Shaping a minibinder against a DUF305 domain-containing protein

The target is a DUF305 domain-containing protein from Pseudomonadota, possibly a single domain of it. All structures and outcomes here are computer predictions, and real binding may differ.

Target sequence: MGGMKGMEGKPGMGGMPGMGDMQHMPMMQPTAANPFPPAEMHMHMAMMHATGADANETYVRKMIEHHRGAIAMSRLVVARSKDTRVLRLANQDIAAQTRDIVGLQAWLSQHGKTAQ

Starting design: MSLLERLIKALKKLLKKLKKKDSDVDEIEREFFAIMQEAIDETPYEPSQVKLKKLLIELVLKANKSLDDDSREELIKAIEKVIEELEKFAEEQ

Predicted complex (target, then binder):
Amino acid sequence: MGGMKGMEGKPGMGGMPGMGDMQHMPMMQPTAANPFPPAEMHMHMAMMHATGADANETYVRKMIEHHRGAIAMSRLVVARSKDTRVLRLANQDIAAQTRDIVGLQAWLSQHGKTAQ
Amino acid sequence: MSLLERLIKALKKLLKKLKKKDSDVDEIEREFFAIMQEAIDETPYEPSQVKLKKLLIELVLKANKSLDDDSREELIKAIEKVIEELEKFAEEQ
Repeated sequence: MGGMKGMEGKPGMGGMPGMGDMQHMPMMQPTAANPFPPAEMHMHMAMMHATGADANETYVRKMIEHHRGAIAMSRLVVARSKDTRVLRLANQDIAAQTRDIVGLQAWLSQHGKTAQ
Repeated sequence: MSLLERLIKALKKLLKKLKKKDSDVDEIEREFFAIMQEAIDETPYEPSQVKLKKLLIELVLKANKSLDDDSREELIKAIEKVIEELEKFAEEQ
């Protein structure tokens, strides 16, 4: 009861009211067959908060967080899979998306922006 | 010891382990990529370090692409190539 009222009245860095509530929805609960929902939710929240001074900077910052989320999901696969071919696909994706993040961060640096 | 020197040392140790006939090739492959990814994560994105970070990423991509047969010999060759490129980079510093 009081927790929701407190969230309404407190502006600031804590801009994720209801994150815990969404974590309890059936489709958000990890299972052996689908361990990804917590990482997916985290990625979407990180993307929502990744903003900049204009659409170009906002796009770059959101894409960095999107790629970080994809990497996080690929790491779950690397930690769990016994299938060599799936492991190689996941390792490929981690490295390739890390490379893309390097380019996105370079754009920020080249335009006098702080790193994401 | 620099990150690059620690990485080369760790990979040489892993290669020695891999060359033993009783070693688990699949587990060593997992270790190899984990070592490389950790090195990438530890290399900051800064002008002084970004060249190394890009090299590490390229080496992981090339090594992963080279592993077709799931054989010990393919993994040995992949790790040897990575060590060779890292030593070449270290000599140029």

The 93-residue binder lays its second and third helices along a mostly helical stretch of the target. In what follows, residues numbered 75 or higher are the target's, and lower numbers are the binder's. At one end, Glu29 and Asp70 form salt bridges with Arg88. In the middle, Phe33, Gln37, Ile57, Val60 and Leu61 cover the target from Asn91 to Arg99, with Asp41 pairing with Arg75 alongside. At the far end, Tyr45, Lys53 and Lys54 surround Val102. Each mutant is built from, and compared with, the best design so far, called the working design.

1. The first mutant combines Asp41 to Gly, Val50 to Glu and Ile57 to Phe. Asp41 pairs with target Arg75, Val50 grazes Val102, and Ile57 rests on Thr98 and Arg99. Predicted affinity is far lower, and no reliable pose emerges. The lost salt bridge or crowding by the ring could each be responsible.

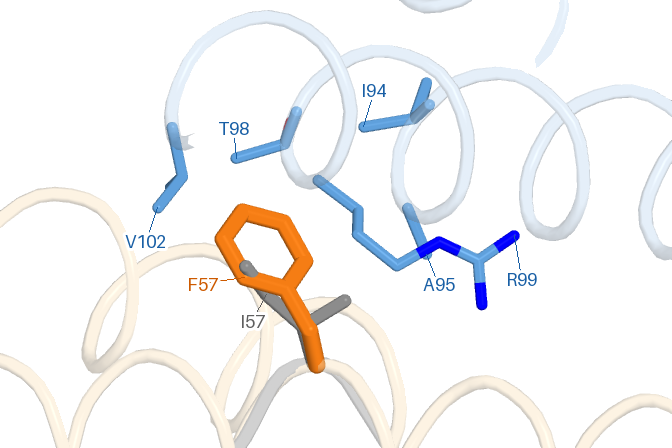
Ile57 to Phe, overlaid on the earlier pose near Thr98 and Arg99, with the old side chain gray, the new one orange and target residues blue. Each close-up shows one of several predicted models, with close polar atoms joined by dashes; a bond that most other predictions lack is treated as absent in the text.

2. Asp69 to Gly alters a loop residue with no stable target contact. The replacement is predicted to strengthen binding and is kept. The Gly69 backbone hydrogen-bonds to target Arg88, while Leu67 loses its equivalent bond. Glycine's flexibility probably helps the loop settle around the arginine.

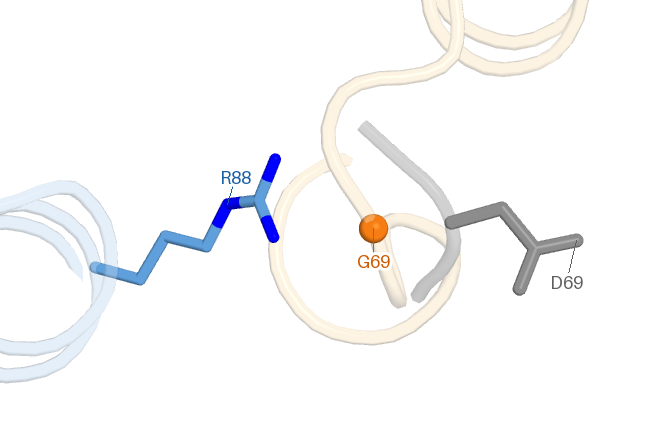
Asp69 to Gly beside target Arg88.

3. Lys54 to Leu and Lys62 to Glu both fall in the third helix, where Lys54 touches target Val102 and Lys62 makes no lasting contact. The pair outperforms in silico and joins the working design. Leu54 still meets Val102, and Glu62 stays off the interface. Leucine may suit the nonpolar valine, and the reduced positive charge may suit this arginine-rich surface, but the effects cannot be separated.

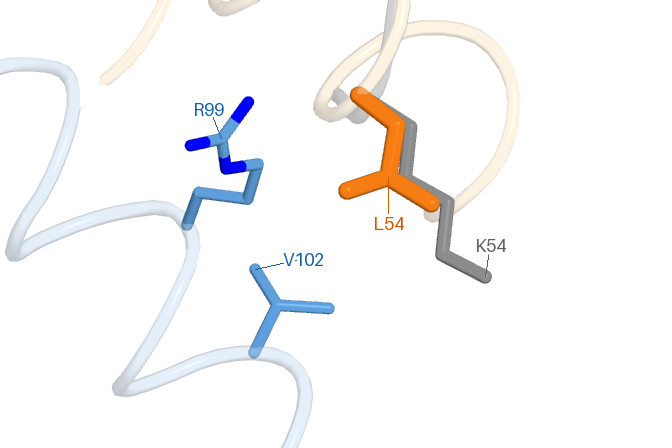
Lys54 to Leu near target Arg99 and Val102.

4. Next come Glu29 to Gln, Leu61 to Val and Leu67 to Phe. Glu29 and the Leu67 backbone, whose bond appears again in the working design, engage target Arg88; Leu61 covers Ala95 and Ala96. The mutant is predicted to bind far worse and cannot be placed with confidence. Removing a charge and shortening a packing side chain are both plausible costs.

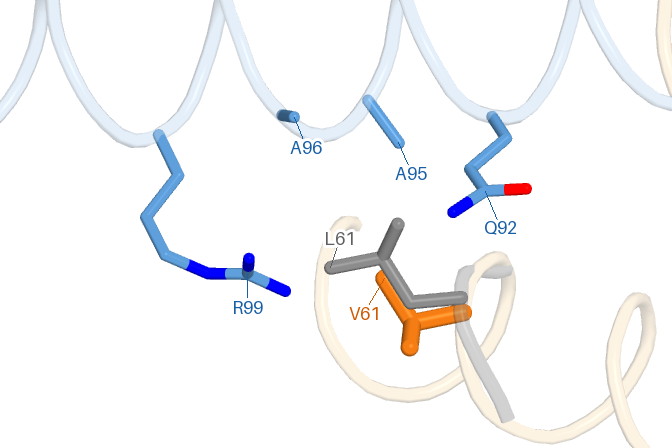
Leu61 to Val near target Ala95 and Ala96.

5. Leu61 to Ile changes only the shape of the side chain over target Ala95 and Ala96. This is predicted to be deleterious. Ile61 keeps Ala95 but loses Ala96, suggesting that branching next to the backbone fits these small residues less well.

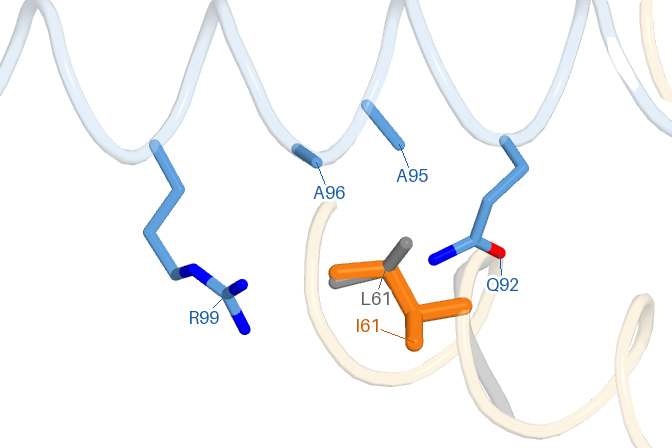
Leu61 to Ile with target Gln92, Ala95 and Ala96.

6. This mutant carries Glu29 to Phe, Phe33 to Tyr and Val50 to Leu, at positions that pair with target Arg88, lie against Asn91 and brush Val102, respectively. It underperforms badly in silico. Tyr33 and Leu50 keep the old contacts, but Phe29 finds no partner, and Asn64, Gly69 and Asp70 lose their bonds to Arg88. That unravelling is the likeliest cause.

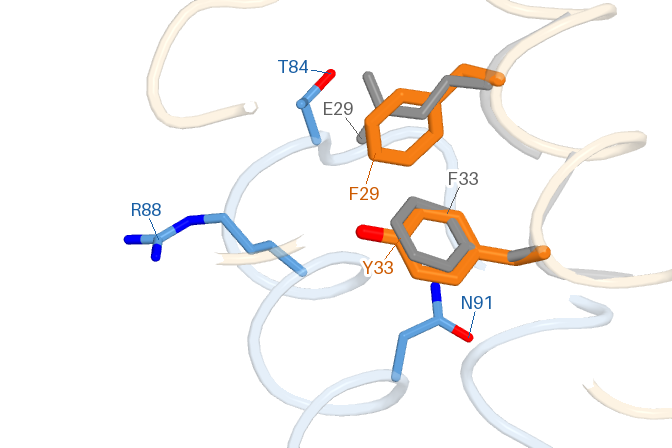
Glu29 to Phe and Phe33 to Tyr near target Arg88 and Asn91.

7. Gln37 to Ile puts a hydrocarbon where an amide side chain leans on target Ile94. Predicted affinity is higher, and Ile37 is carried forward. It packs on Ile94 too, presumably as a better hydrophobic match. The gain comes even though Arg30 loses its hydrogen bonds to the backbone of target Val78 and Ser81.

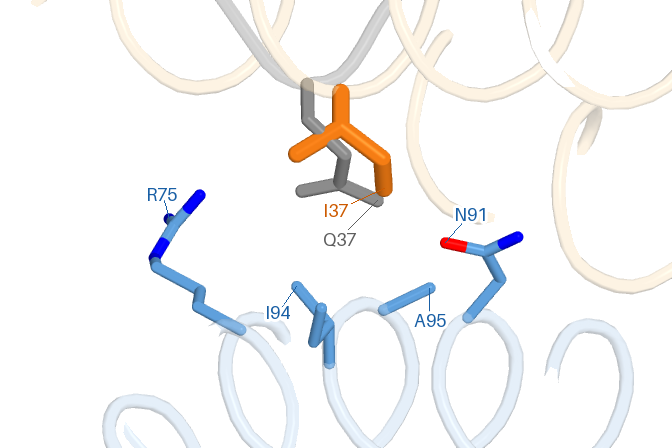
Gln37 to Ile near target Asn91 and Ile94.

8. Lys21 to Pro, in a loop clear of the target, accompanies Ile37 to Asn, at the contact with Ile94. Together they are predicted to weaken binding. Asn37 leaves Ile94 to hydrogen-bond with Asn91, Arg30 regains its backbone bonds, and Tyr45 and Asn64 each lose a hydrogen bond. The new polar contacts apparently do not repay the lost packing, though the proline may also contribute.

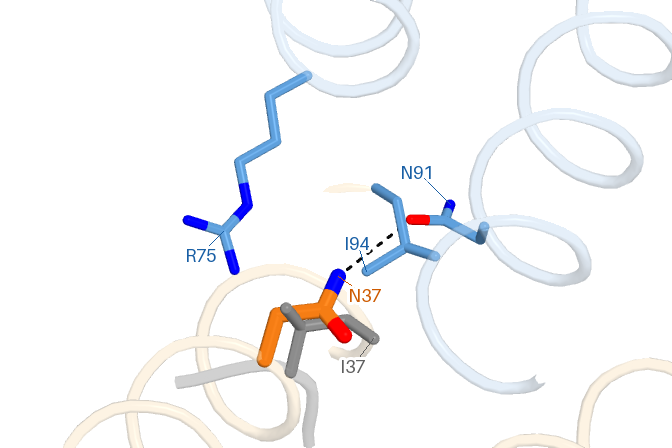
Ile37 to Asn near target Asn91 and Ile94.

9. Leu54 to Tyr, Val60 to Ala and Leu67 to Gly affect contacts with target Val102, Ala95 and Arg88, in that order. The result is predicted to bind much worse. Tyr54 extends to Arg99, but Ala60 scarcely reaches Ala95, and neither Gly67 nor Gly69 bonds to Arg88. Thinner central packing and a looser loop may outweigh the added contact.

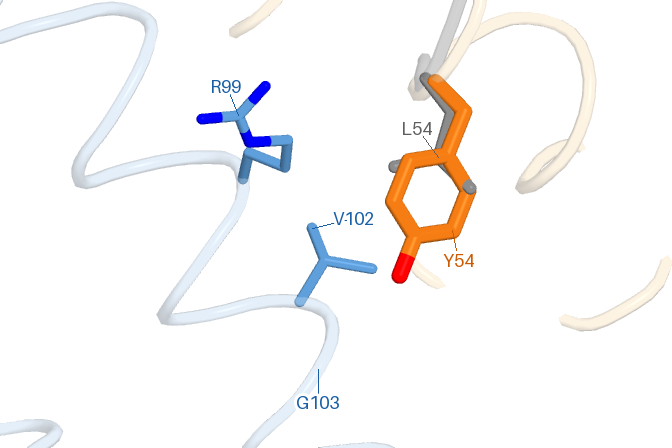
Leu54 to Tyr near target Arg99 and Val102.

10. Glu29 to Phe returns, now with Leu54 to Met and Leu67 to Met. Glu29 and Leu67 hold target Arg88, and Leu54 sits on Val102. Predicted affinity is far lower. The methionines preserve the old contacts, Met54 adds Arg99, and Phe29 lies against Thr84 and Arg88. However, neither position 29 nor Asp70 now forms a salt bridge to Arg88, and packing seems a poor substitute.

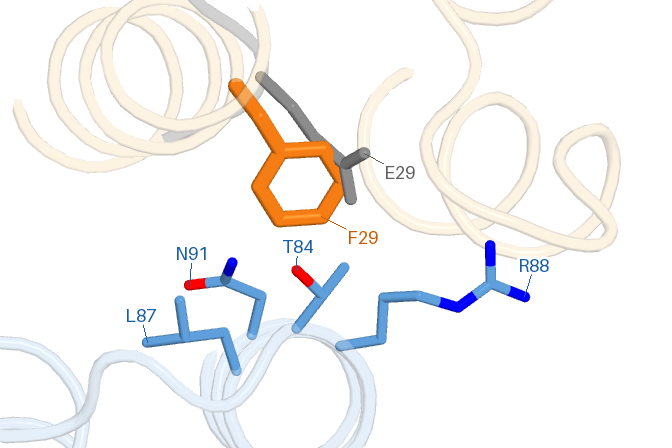
Glu29 to Phe near target Thr84 and Arg88.

11. Here the replacements are Asp26 to Asn, Glu29 to Asn and Tyr45 to Leu. Asp26 skims target Thr84, Glu29 pairs with Arg88, and Tyr45 spans Val102, Gln105 and Ala106. The mutant underperforms in silico. Neither asparagine holds a contact, Leu45 loses Ala106, and Gly69 and Asp70 release Arg88. Once more, the acid at position 29 appears to support its neighbours' grip.

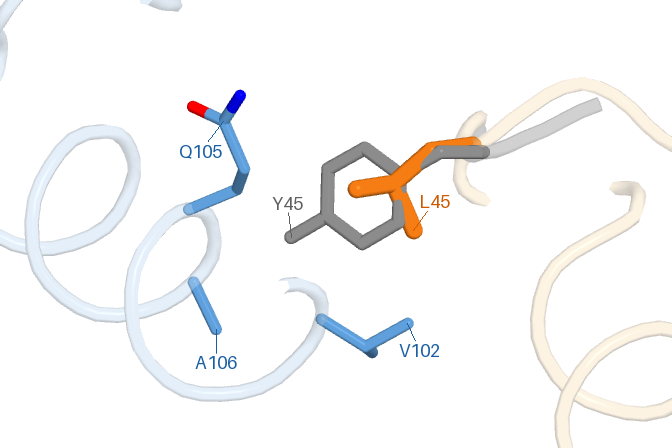
Tyr45 to Leu near target Val102, Gln105 and Ala106.

12. Arg30 to Lys retains the positive charge at a position currently without a steady partner. It is predicted to be neutral, so Arg30 stays. Lys30 hydrogen-bonds to the backbone of target Val78, a peripheral contact that seems to be worth little.

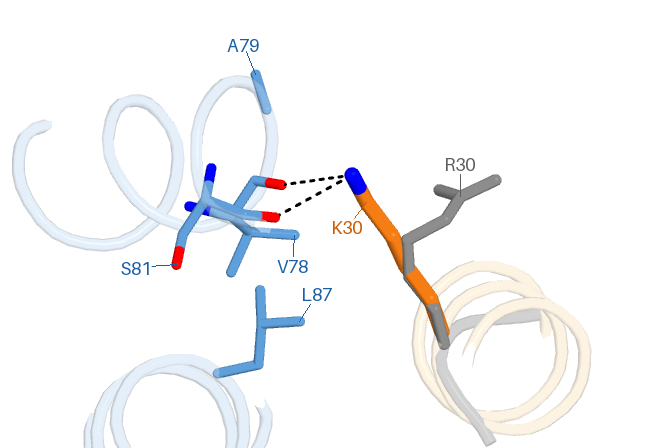
Arg30 to Lys near target Val78 and Ser81.

13. Asp41 to Tyr is paired with Asn64 to Tyr. Asp41 bridges to target Arg75, while Asn64 hydrogen-bonds to Gln92 and the Arg88 backbone. The pair is predicted to weaken binding greatly. The rings lie against the same partners but make none of those polar bonds, suggesting that one or both sites need more than bulk.

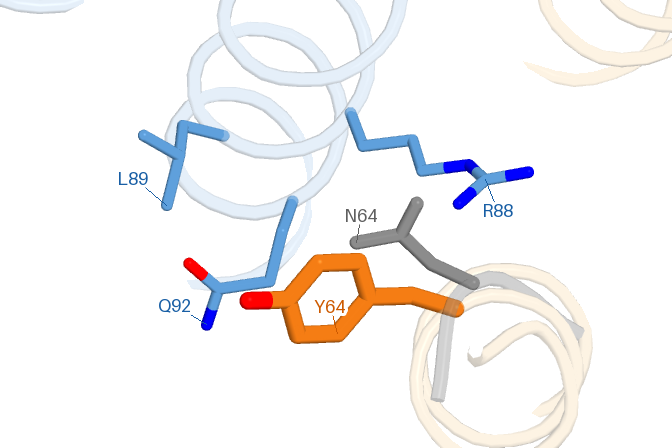
Asn64 to Tyr near target Arg88 and Gln92.

14. Leu54 to Lys, Ile57 to Gln and Leu67 to Phe are made together. Leu54 contacts target Val102, Ile57 covers Ala95, Thr98 and Arg99, and the Leu67 backbone bonds to Arg88. The mutant is predicted to bind far worse, with no trustworthy pose. Making the third helix's binding face more polar is a likely cost, though Phe67 could share the blame.

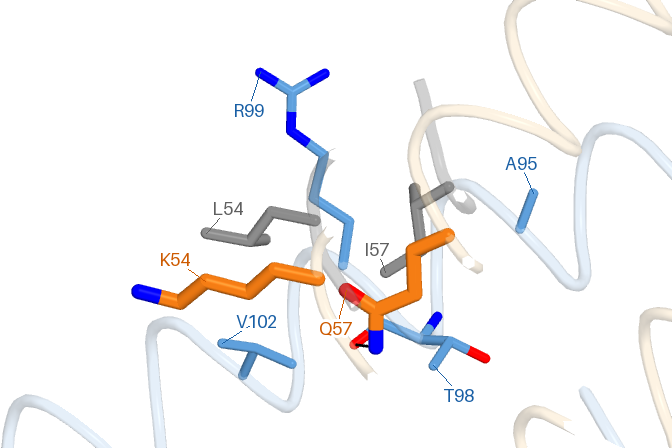
Ile57 to Gln and Leu54 to Lys near target Ala95, Thr98, Arg99 and Val102.

15. This mutant has Ile37 to Phe, Tyr45 to Val and Leu52 to Phe. Ile37 meets target Ile94, Tyr45 reaches from Val102 to Ala106, and Leu52 is off the interface. The set is predicted to be beneficial and becomes the working design. Phe37 spreads over Asn91, Ile94 and Ala95, Val45 keeps only Val102, and Phe52 makes no stable target contact. Asn64 switches its hydrogen bond from Gln92 to Asn91. Broader central packing may explain the gain, although no replacement is isolated here.

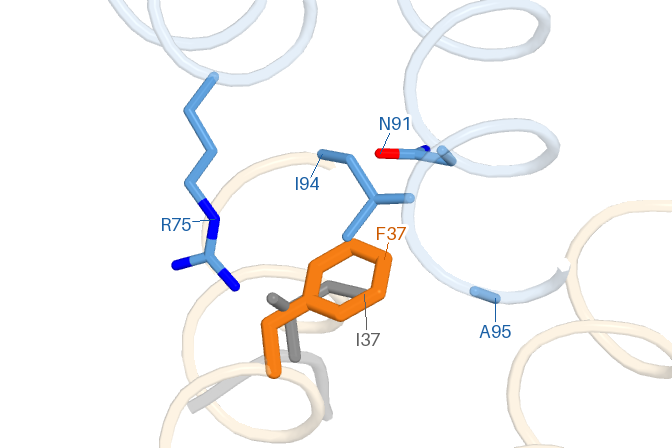
Ile37 to Phe near target Asn91, Ile94 and Ala95.

16. Leu61 to Tyr enlarges a residue now touching target Gln92, Ala95 and Ala96. Predicted affinity is lower. Tyr61 loses Ala96, Val60 comes off Ala95, and a salt bridge between Glu58 and target Arg99 disappears. As with isoleucine, the shape seems to fit less well than leucine's.

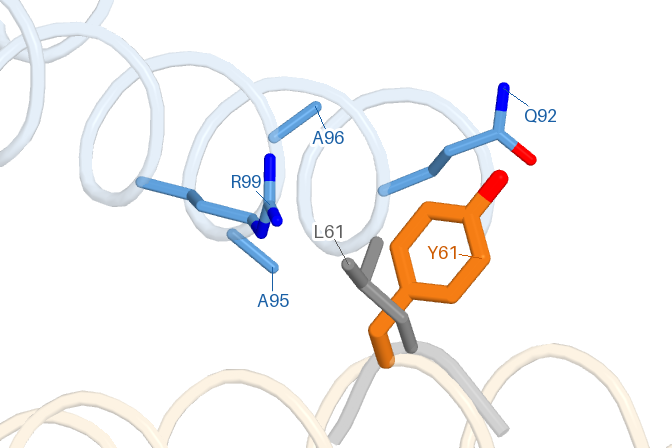
Leu61 to Tyr near target Gln92, Ala95 and Ala96.

17. Phe37 to Gln restores the original residue where the ring covers target Asn91, Ile94 and Ala95. The reversion underperforms in silico. Gln37 touches only Ile94, and Arg30, Val45 and Asn64 also shed contacts. This single replacement shows that the predictions prefer phenylalanine to glutamine here, probably for its broad nonpolar surface.

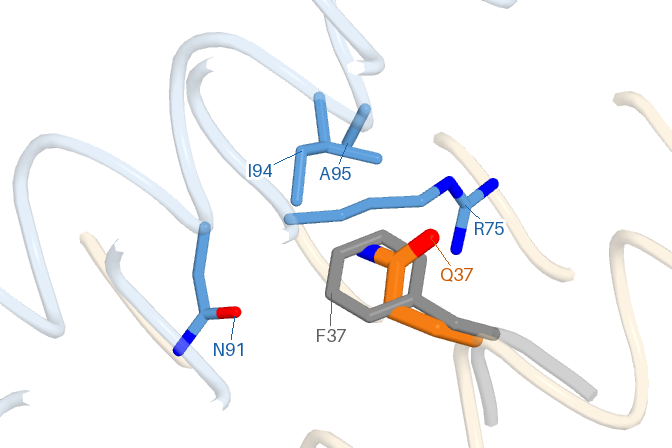
Phe37 to Gln near target Asn91, Ile94 and Ala95.

18. Asp26 to Pro and Asp41 to Met replace acids that graze target Thr84 and pair with Arg75, respectively. The mutant is predicted to bind worse. Pro26 has no partner, Met41 just brushes Thr98, and Asp70 loses Arg88. Lost charge pairing is a plausible reason, as is proline straining the second helix.

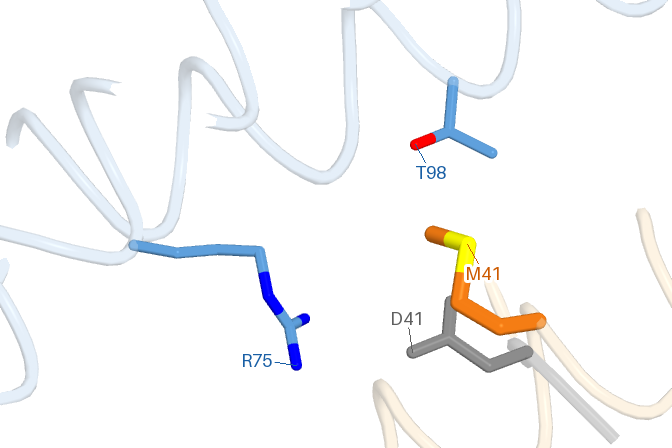
Asp41 to Met near target Arg75 and Thr98.

The best design is mutant 15, which is predicted to bind far better than the start, with a confidently modelled interface. It carries Gln37 to Phe, Tyr45 to Val, Leu52 to Phe, Lys54 to Leu, Lys62 to Glu and Asp69 to Gly.

Final design: MSLLERLIKALKKLLKKLKKKDSDVDEIEREFFAIMFEAIDETPVEPSQVKFKLLLIELVLEANKSLDGDSREELIKAIEKVIEELEKFAEEQ

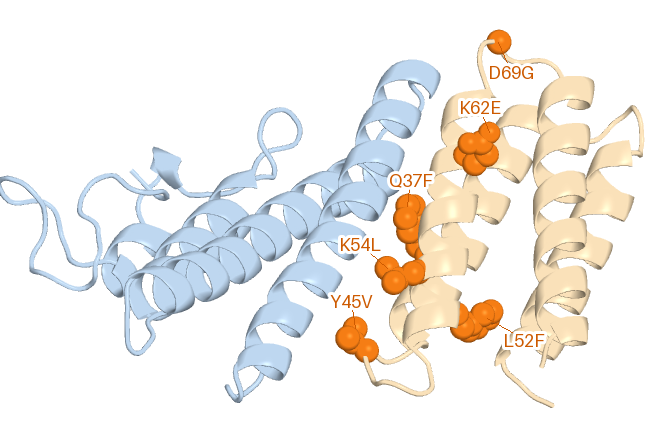
The final complex, with the target pale blue, the binder pale orange and side chains that differ from the start as orange spheres.

Against this target, the predictions favor a hydrophobic centre bordered by acids. The centre wants a nonpolar residue at binder position 37, phenylalanine in the best design, over target Ile94, and the particular shape of Leu61 over Ala95 and Ala96. Phe33, Ile57 and Val60 complete this patch, while Val45, Lys53 and Leu54 meet Val102.

Around it, Glu29 and Asp70 pair with target Arg88, Asp70 also with Arg85, Asp41 with Arg75, and Glu58 with Arg99. Asn64 and the loop backbone at Leu67 and Gly69 add hydrogen bonds at Arg88. The predictions argue against removing the acids at 29 and 41, although these were only changed alongside other residues. They also disfavor amides at 37, and isoleucine or tyrosine at 61, and they offer little reward for extra hydrogen bonds from position 30.